# An antibody Fv against a Micromonospora noduli peptidase inhibitor

The starting design was an antibody Fv modelled on a family I36 peptidase inhibitor from Micromonospora noduli, sitting over a short helix and its neighbouring loops and strands.

Target: MFMVTPAQATTAYGCAYPGICYYQYHESWVGHDPDARYVDTYYQRLSSSAYDPNYVYNSRNDDGVLLYAAIDGGGSRTFCLFPNQYYRVTGETVYAMDIKDAPNCAY

Starting design: VH: EVQLVQSGAEVKKPGESLRISCKGSGYTFTDHYIEWVRQMPGKGLEWMGDIDPEALLTTYSPSFQGHVTISADKSISTAYLQWSSLKASDTAMYYCARLGPKGKSRFDYWGQGTLVTVSS VL: DIVMTQTPLSLPVTPGEPASISCKSSQSLFRAKTGKNYLTWYLQKPGQSPQLLIYWASKRYSGVPDRFSGSGSGTDFTLKISRVEAEDVGVYYCQNHLHEPPTFGQGTKLEIK

Co-folded model of the target and the binder:
């Protein structure tokens, strides 16, 4: 048995596996210091420390996260952030999340 | 000793391309973002953007998005700022700076600057 | 973009006298998770690159003389020099490090009169 180093597989951007990490500020992102981290696999509204993030990172390897956003100017959308991907949020407010079993959020 | 050494002054004509460099030494290059700052003649400092040299991820100020490209080659501890087509308004001093340790964001070490002059 | 407004823009001083520079941000620079205000001060001496003076609004960077002090929170910040020396001449910049983009103030030129 050999150990996987955290810097490559599990800790990118300061986000410990299997978290979905939220970065409200430039300082949070460049400092690799998330403002919030979620691990539970159900729909939930973001806490005040995670609400309206500038960046979101999915540290999971096999699970997508559905992100719920209010679009500036009106309307809303839901979209999937795939495993090991980050999303720079512009022009919308991410307010809720739901970690899914499938990497593409299909189930 | 931490050092950021920039490439030398450039005199160019409008429409020409240019890439200037910033080489870091005395520290682990991939542990720190490299920041680019413009100072137009007689003016203040303007943040242009940065790069995470580990992930090669870039962020640009809205004022510079689409006008410059920031890149890095971590194998030689060097970051780059480049233009595909220079304008006279690009005449300025360009600094690179190192972002300090995580959680203590500040530009702790600065390069000596690269003067770029663009004139017809 | 977050706007950083410095006053005054020009500050003539007599050596030995105090100096004070104001920096105001259009948004709060306080981060509740860390309890810090992400406001940084730099000095650019004539013909030189900028150099870091103060970070987290009030923490002096290594090697910075204690005649330099920073204060303030939220949106209002101040840099003070208790007794100006000739070597303090240059342009002082504040910078937001909390919000993207991390914008600079316009600069305050400190001169000996």
């Amino acid at each position: 048995m050999f150990m996987v180093t955290p810097a490559q597989a599990t800790t990118a951007y300061g986000c410990a596996y299997p978290g979905i990490c939220y970065y409200q500020y430039h300082e949070s992102w460049v400092g690799h210091d998330p403002d919030a981290r979620y691990v539970d696999t159900y729909y939930q509204r973001l806490s005040s420390s995670a609400y309206d993030p500038n960046y979101v990172y999915n540290s999971r390897n096999d699970d997508g996260v559905l992100l719920y956003a209010a679009i500036d100017g009106g309307g809303s959308r839901t979209f999937c952030l795939f495993p090991n991907q980050y999303y720079r949020v512009t022009g919308e407010t991410v307010y809720a999340m739901d970690i899914k079993d499938a990497p593409n959020c299909a189930y | 000793e931490v050092q950021l050494v920039q490439s030398g002054a450039e005199v160019k004509k409008p429409g020409e391309s240019l890439r200037i460099s910033c080489k870091g030494s005395g520290y682990t290059f991939t542990d720190h973002y490299i920041e680019w700052v413009r100072q137009m003649p007689g003016k203040g400092l303007e943040w242009m953007g940065d790069i995470d040299p580990e992930a090669l991820l870039t962020t640009y100020s809205p004022s510079f998005q689409g006008h410059v490209t920031i890149s890095a080659d971590k194998s030689i501890s060097t970051a780059y700022l480049q233009w595909s087509s220079l304008k006279a308004s690009d005449t300025a001093m360009y600094y690179c700076a190192r972002l300090g340790p995580k959680g203590k964001s500040r530009f702790d070490y600065w390069g000596q600057g690269t003067l770029v002059t663009v004139s017809s | 973009d977050i706007v950083m407004t410095q006053t005054p823009l020009s500050l003539p001083v007599t050596p030995g006298e105090p100096a004070s520079i104001s920096c105001k941000s259009s948004q709060s620079l306080f981060r509740a998770k860390t309890g810090k205000n992400y406001l940084t001060w730099y000095l650019q001496k004539p013909g030189q690159s900028p150099q870091l003076l103060i970070y987290w609004a009030s923490k002096r960077y290594s090697g910075v003389p204690d005649r330099f002090s920073g204060s303030g929170s939220g949106t209002d910040f101040t840099l003070k020099i208790s007794r100006v020396e000739a070597e303090d001449v240059g342009v002082y910049y504040c910078q937001n490090h909390l919000h993207e983009p991390p914008t600079f103030g316009q600069g305050t030129k400190l001169e000996i009169k």

The target helix ran from His26 to Gly31. Heavy-chain Tyr33, Leu99 and Lys102 gathered around its Val30, while heavy-chain Ser105 and light-chain Tyr38 and Leu98 met its Glu27. Light-chain Arg31 and Lys33 paired with nearby target aspartates, and light-chain Glu100 with target Arg88.

Numbering is sequential along each chain and follows no antibody scheme. All structures and binding effects here, however plausible, were computed rather than measured. Each variant was built on and compared with the reference, the best design up to that point.

## Heavy-chain T59F and light-chain L98Q

Heavy-chain Thr59 grazed target Tyr55 and Arg88. Light-chain Leu98 lay against target Tyr25 and formed backbone hydrogen bonds with His26 and Glu27. Mutating both was predicted to weaken binding sharply. No reliable pose emerged, and the two effects could not be separated.

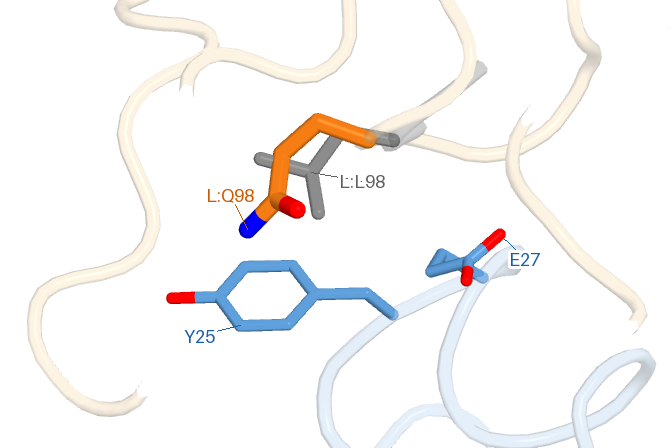
Light-chain L98Q is overlaid on the earlier pose, with the old side chain gray, the new one orange, and target Tyr25 and Glu27 blue. These views use one predicted model apiece and draw its polar contacts as dashes; a bond that most other predictions lack is treated as absent in the text.

## Heavy-chain T59W

Tryptophan replaced the threonine beside target Tyr55 and Arg88, a mutation expected to hurt. The indole packed against target Trp29, Tyr55 and Arg88, with a hydrogen bond to Tyr55, but light-chain Arg31 lost its hydrogen bond to target Ser28. The added bulk may have shifted the whole fit.

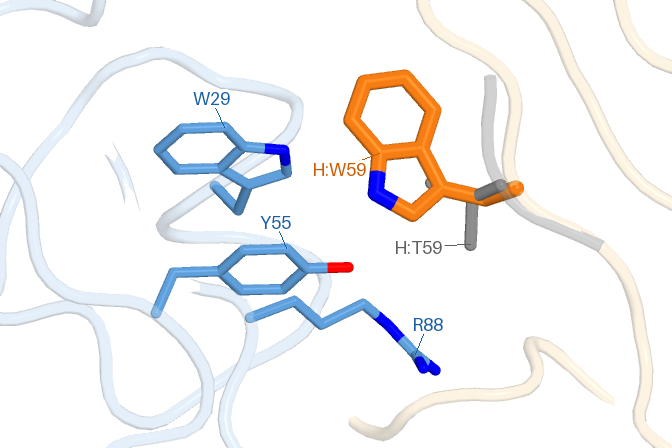
Heavy-chain T59W is shown with target Trp29, Tyr55 and Arg88.

## Heavy-chain T59Y and S105Y

Tyrosines replaced Thr59, near target Tyr55 and Arg88, and Ser105, which hydrogen-bonded to target Glu27. Predicted binding was much weaker, and the Fv could not be placed with confidence. Crowding at either site was a plausible cause.

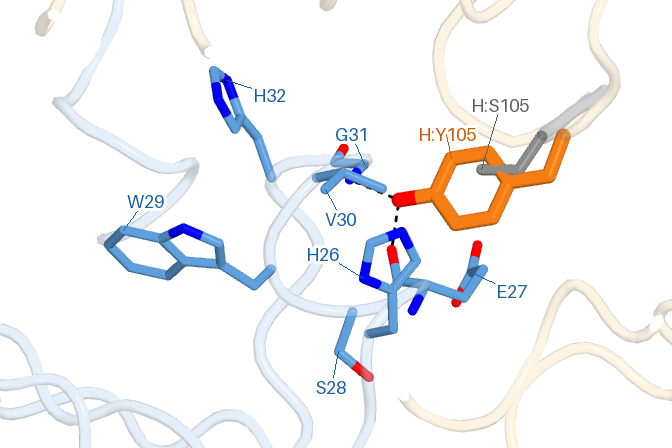
Heavy-chain S105Y is shown with target residues His26 through His32.

## Heavy-chain T58A

Thr58, in CDR-H2, had no lasting contact with the target. Alanine there was predicted to strengthen binding, and this variant became the reference. Ala58 made no steady contact either, although light-chain Glu100 now packed against target Tyr55. Any benefit was probably indirect.

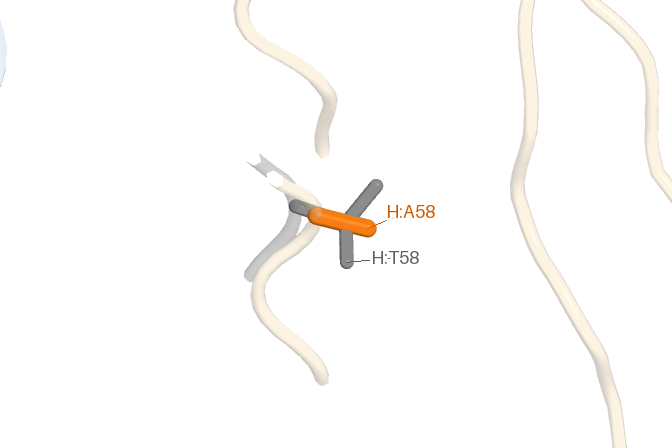
Heavy-chain T58A is shown with no target residue near enough to draw.

## Heavy-chain S105N and light-chain K33Y

Heavy-chain Ser105 hydrogen-bonded to target Glu27, while light-chain Lys33 formed a salt bridge with target Asp33 and a hydrogen bond to the Pro34 backbone. The pair of mutations was expected to hurt badly. Asn105 engaged both the side chain and backbone of Glu27, but the new tyrosine only brushed Asp33. Losing the charge pair may have outweighed the gains.

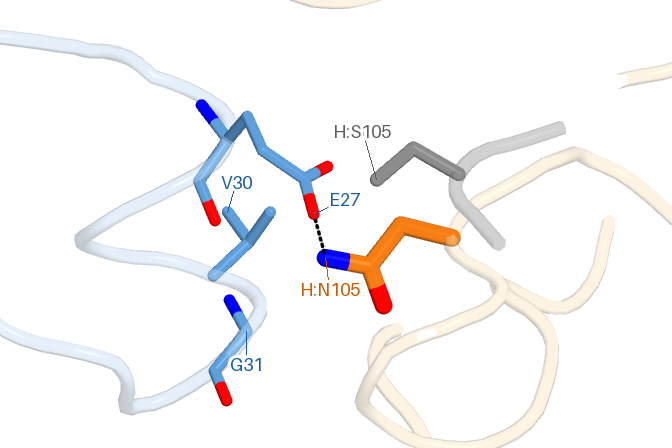
Heavy-chain S105N is shown with target Glu27, Val30 and Gly31.

## Heavy-chain Y33I

Tyr33, in CDR-H1, rested on target Val30. Isoleucine was predicted to weaken binding greatly. It still reached Val30, and heavy-chain Leu57 gained contact with target Trp29, but light-chain Glu100 lost its packing on target Tyr55. A branched side chain was apparently a poor substitute for the flat phenol ring.

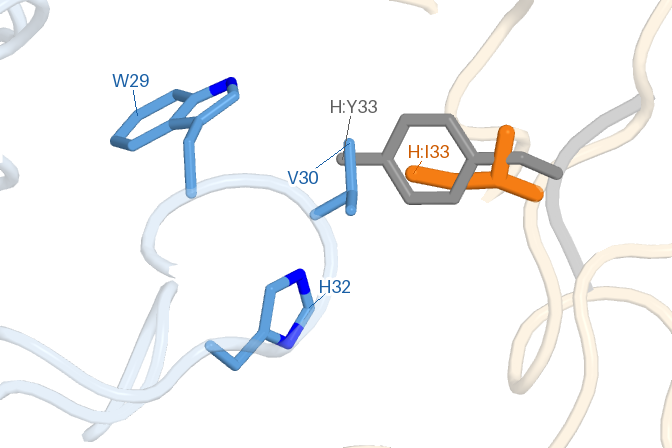
Heavy-chain Y33I is shown with target Trp29, Val30 and His32.

## Heavy-chain K102G

In the reference, Lys102 of CDR-H3 lay along target Gly31 and His32. Removing its side chain was expected to hurt. Glycine kept only a faint contact with Gly31, so lost packing, and perhaps a looser loop, could account for the cost.

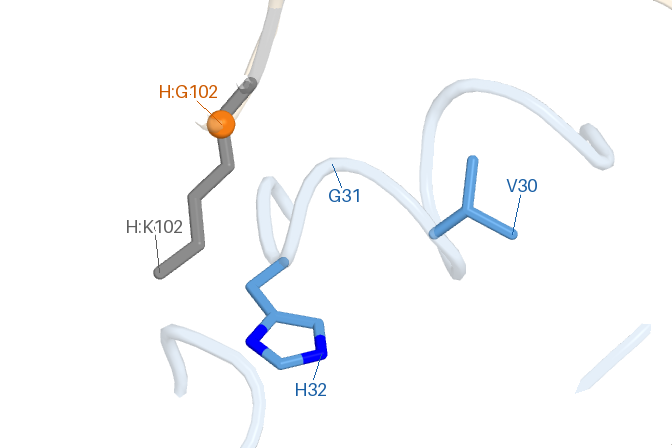
Heavy-chain K102G is shown with target Val30, Gly31 and His32.

## Light-chain R31S

Arg31, in CDR-L1, packed against target Tyr25 and Ser28, hydrogen-bonded to Ser28 and the Asp33 backbone, and formed salt bridges with Asp33 and Asp35. With serine, predicted binding weakened steeply and no dependable pose remained. A short, neutral side chain presumably could not span this acidic patch.

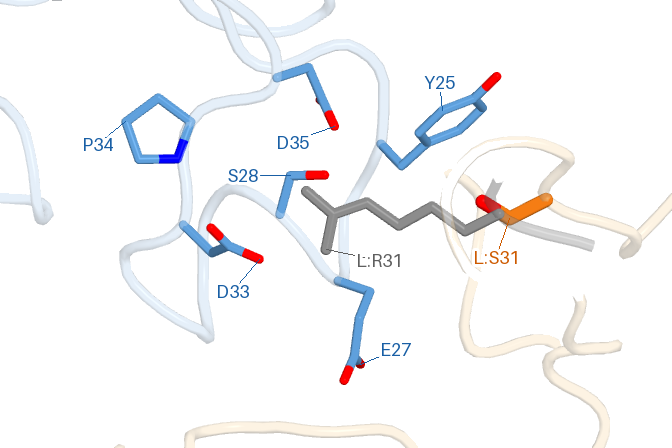
Light-chain R31S is shown with target residues including Tyr25, Ser28, Asp33 and Asp35.

## Light-chain Y38F

This mutation removed the hydroxyl from a tyrosine lying against target Glu27. It was predicted to weaken binding. Phenylalanine kept the same packing, so the contacts did not explain the loss.

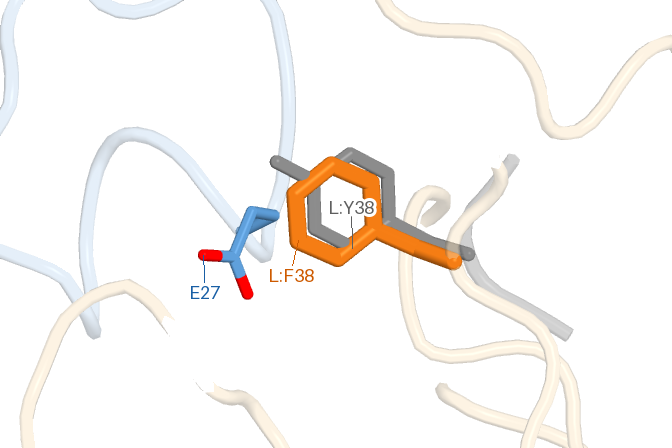
Light-chain Y38F is shown with target Glu27.

## Heavy-chain Y33I and A55Q

Tyr33 rested on target Val30, and Ala55 scarcely reached target Tyr13. Together the mutations were expected to hurt considerably. Gln55 packed against Tyr13, but Ile33 now only grazed Val30. Since Y33I alone had a large predicted cost, glutamine evidently failed to rescue it.

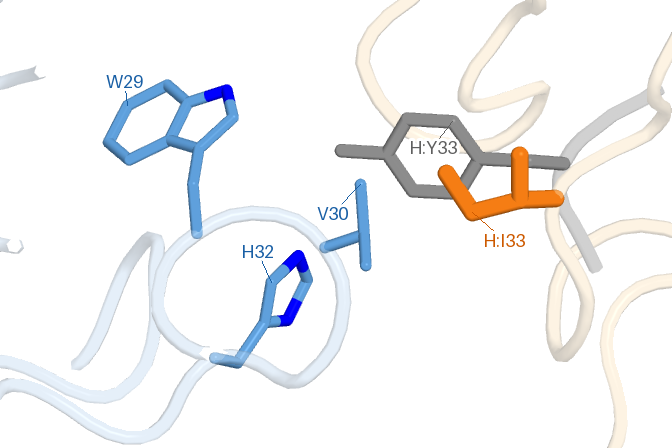
Heavy-chain Y33I from this pair is shown with target Trp29, Val30 and His32.

## Light-chain L98F

Leu98, in CDR-L3, sat against target Tyr25, its backbone bonded to those of His26 and Glu27. Phenylalanine was predicted to weaken binding severely, leaving no trustworthy pose. Taken with the L98Q variant, this suggested that leucine's particular shape let the backbones meet.

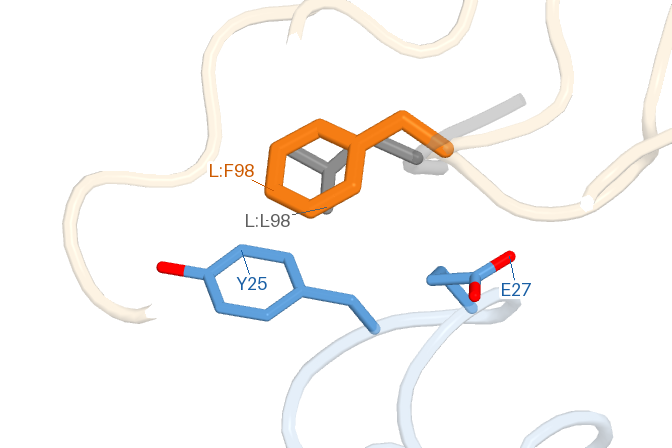
Light-chain L98F is shown with target Tyr25 and Glu27.

## Heavy-chain Y33H and light-chain Y38T

Heavy-chain Tyr33 touched target Val30, and light-chain Tyr38 touched target Glu27. Replacing both was expected to hurt. Both contacts survived, Thr38 added a hydrogen bond to Glu27, and heavy-chain Trp47 reached target His26. The smaller side chains may have filled their sites less well, though the contacts gave no clear reason.

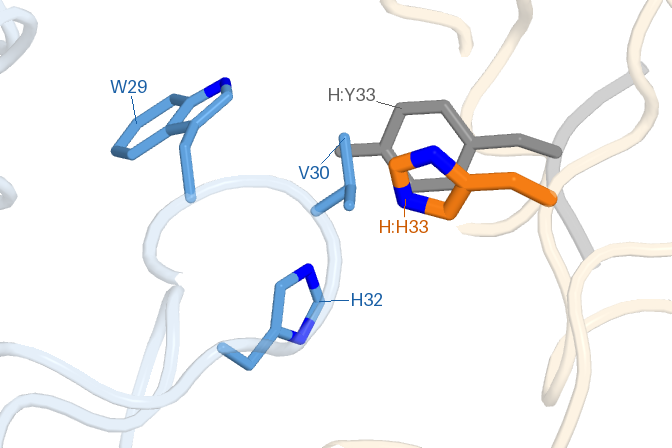
Heavy-chain Y33H is shown with target Trp29, Val30 and His32.

## Heavy-chain L99V

Leu99, in CDR-H3, pressed against target Val30. Shortening it to valine was predicted to weaken binding markedly. Val99 had no steady target contact, although heavy-chain Tyr33 gained one with target His32. Leucine's extra reach was probably needed to bury Val30.

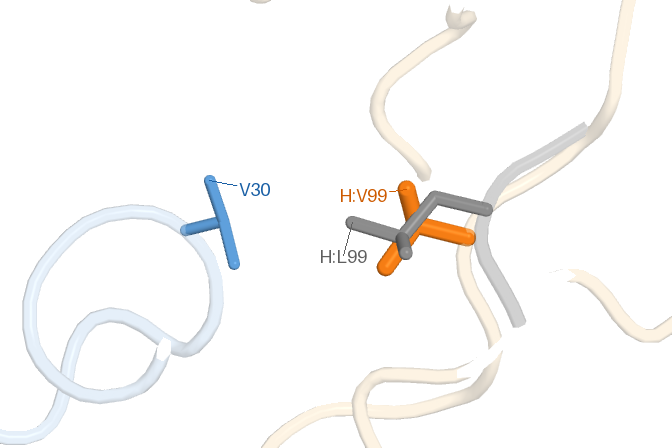
Heavy-chain L99V is shown with target Val30.

## Heavy-chain L57S and R106Y

Leu57 packed against target Tyr86, while Arg106 had no persistent target contact. The two mutations were expected to help, and they joined T58A in the new reference. Ser57 still met Tyr86, and Tyr106 made no steady contact. Elsewhere, heavy-chain Tyr33 gained packing on target His32, heavy-chain Trp47 met target His26, and light-chain His97 hydrogen-bonded to target Glu27. The Fv may have settled more closely around the helix, but neither mutation could be credited alone.

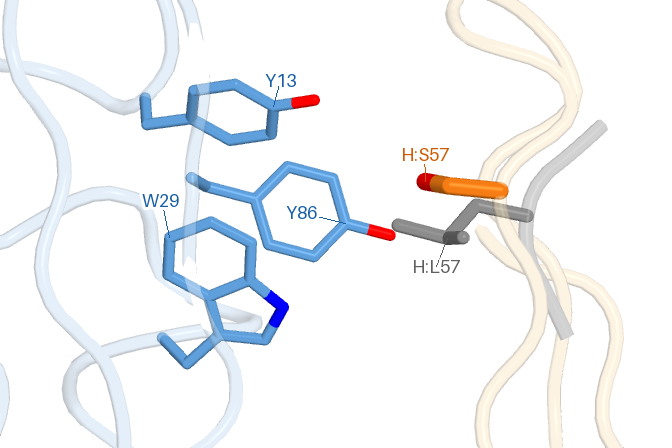
Heavy-chain L57S is shown with target Tyr13, Trp29 and Tyr86.

## Heavy-chain Y33I on the L57S, T58A and R106Y background

Tyr33 now packed against target Val30 and His32 and hydrogen-bonded to His32. Isoleucine was again predicted to weaken binding. It kept only Val30, and packing was lost between heavy-chain Trp47 and target His26 and between heavy-chain Thr59 and target Arg88. A new hydrogen bond from light-chain Glu100 to His26 apparently did not compensate.

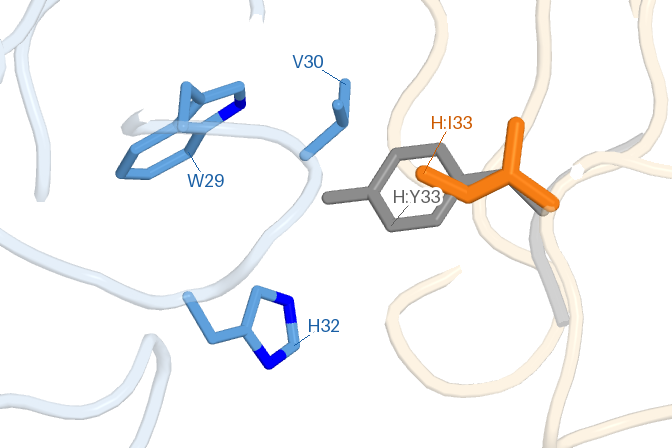
Heavy-chain Y33I is shown on this background with target Trp29, Val30 and His32.

## Heavy-chain Y33R and S105T

Tyr33 engaged target Val30 and His32, and Ser105 bonded to target Glu27. This variant was expected to hurt binding substantially. Arg33 touched Val30 alone. Thr105 kept the bond to Glu27 and added packing, but light-chain His97 lost its own bond there. Either disturbance could have contributed.

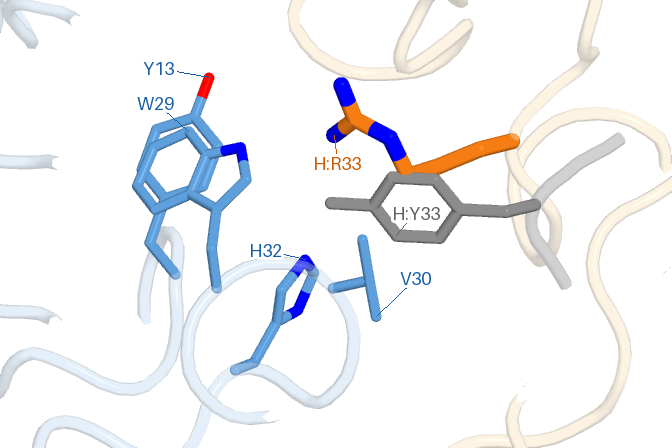
Heavy-chain Y33R is shown with target Tyr13, Trp29, Val30 and His32.

## Heavy-chain D50E and S105V

Asp50 lightly touched target His26 and Val30, while Ser105 hydrogen-bonded to target Glu27. Binding was predicted to weaken greatly. Glu50 gained packing and a hydrogen bond with His26, and light-chain Arg31 formed a salt bridge with Glu27. Val105 packed against Glu27 and Val30 without serine's hydrogen bond. Heavy-chain Tyr33, Trp47 and Ser57 lost their packing on target His32, His26 and Tyr86, respectively, suggesting that local gains came at the expense of the wider fit.

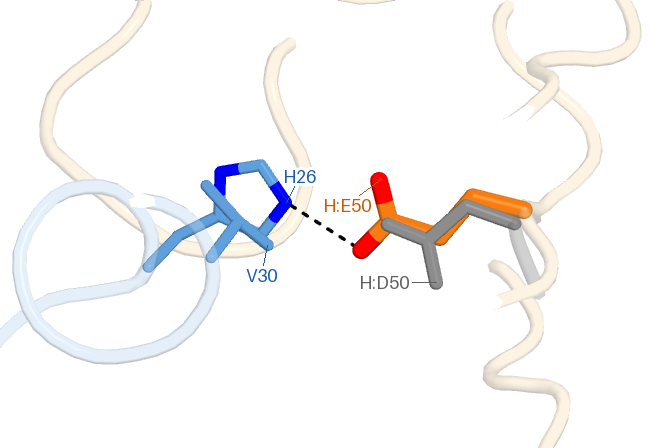
Heavy-chain D50E is shown with target His26 and Val30.

## The design with heavy-chain L57S, T58A and R106Y

The best design carried these three mutations and was predicted to bind far more strongly than the start, with a confidently modelled interface.

Final design: VH: EVQLVQSGAEVKKPGESLRISCKGSGYTFTDHYIEWVRQMPGKGLEWMGDIDPEALSATYSPSFQGHVTISADKSISTAYLQWSSLKASDTAMYYCARLGPKGKSYFDYWGQGTLVTVSS VL: DIVMTQTPLSLPVTPGEPASISCKSSQSLFRAKTGKNYLTWYLQKPGQSPQLLIYWASKRYSGVPDRFSGSGSGTDFTLKISRVEAEDVGVYYCQNHLHEPPTFGQGTKLEIK

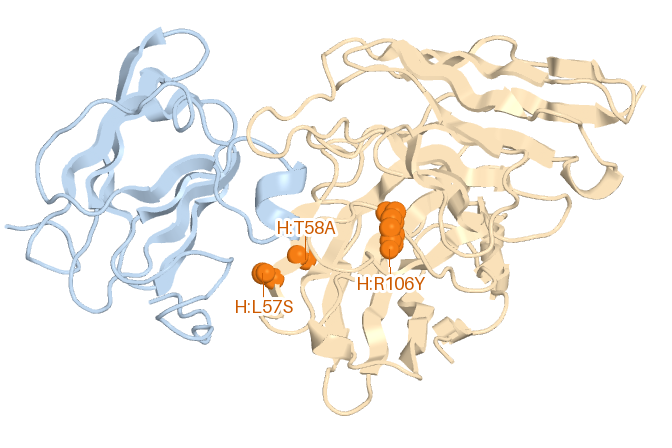
The final complex is shown with the target pale blue, the binder pale orange and the mutated side chains as orange spheres.

On the light chain, the predictions favored long, positive side chains facing the target's acidic patch at Asp33 and Asp35: Arg31 most clearly, and probably Lys33. They also favored light-chain Leu98 beside target Tyr25, where the backbones paired, and light-chain Tyr38, hydroxyl included, against target Glu27. Light-chain Glu100 paired with target Arg88 but was never varied.

On the heavy chain, they favored the phenol of Tyr33, the hydrophobic reach of Leu99 and the length of Lys102 around target Val30 to His32. Small, polar heavy-chain Ser105 looked worth keeping at target Glu27, though it was only ever mutated alongside another residue.

The predictions argued against shortening these anchors or placing bulky aromatics at heavy-chain 59 or light-chain 98, and extra contacts at a mutated site were a poor guide. The predicted gains came from heavy-chain positions at or beyond the edge of the interface, with the anchors left intact.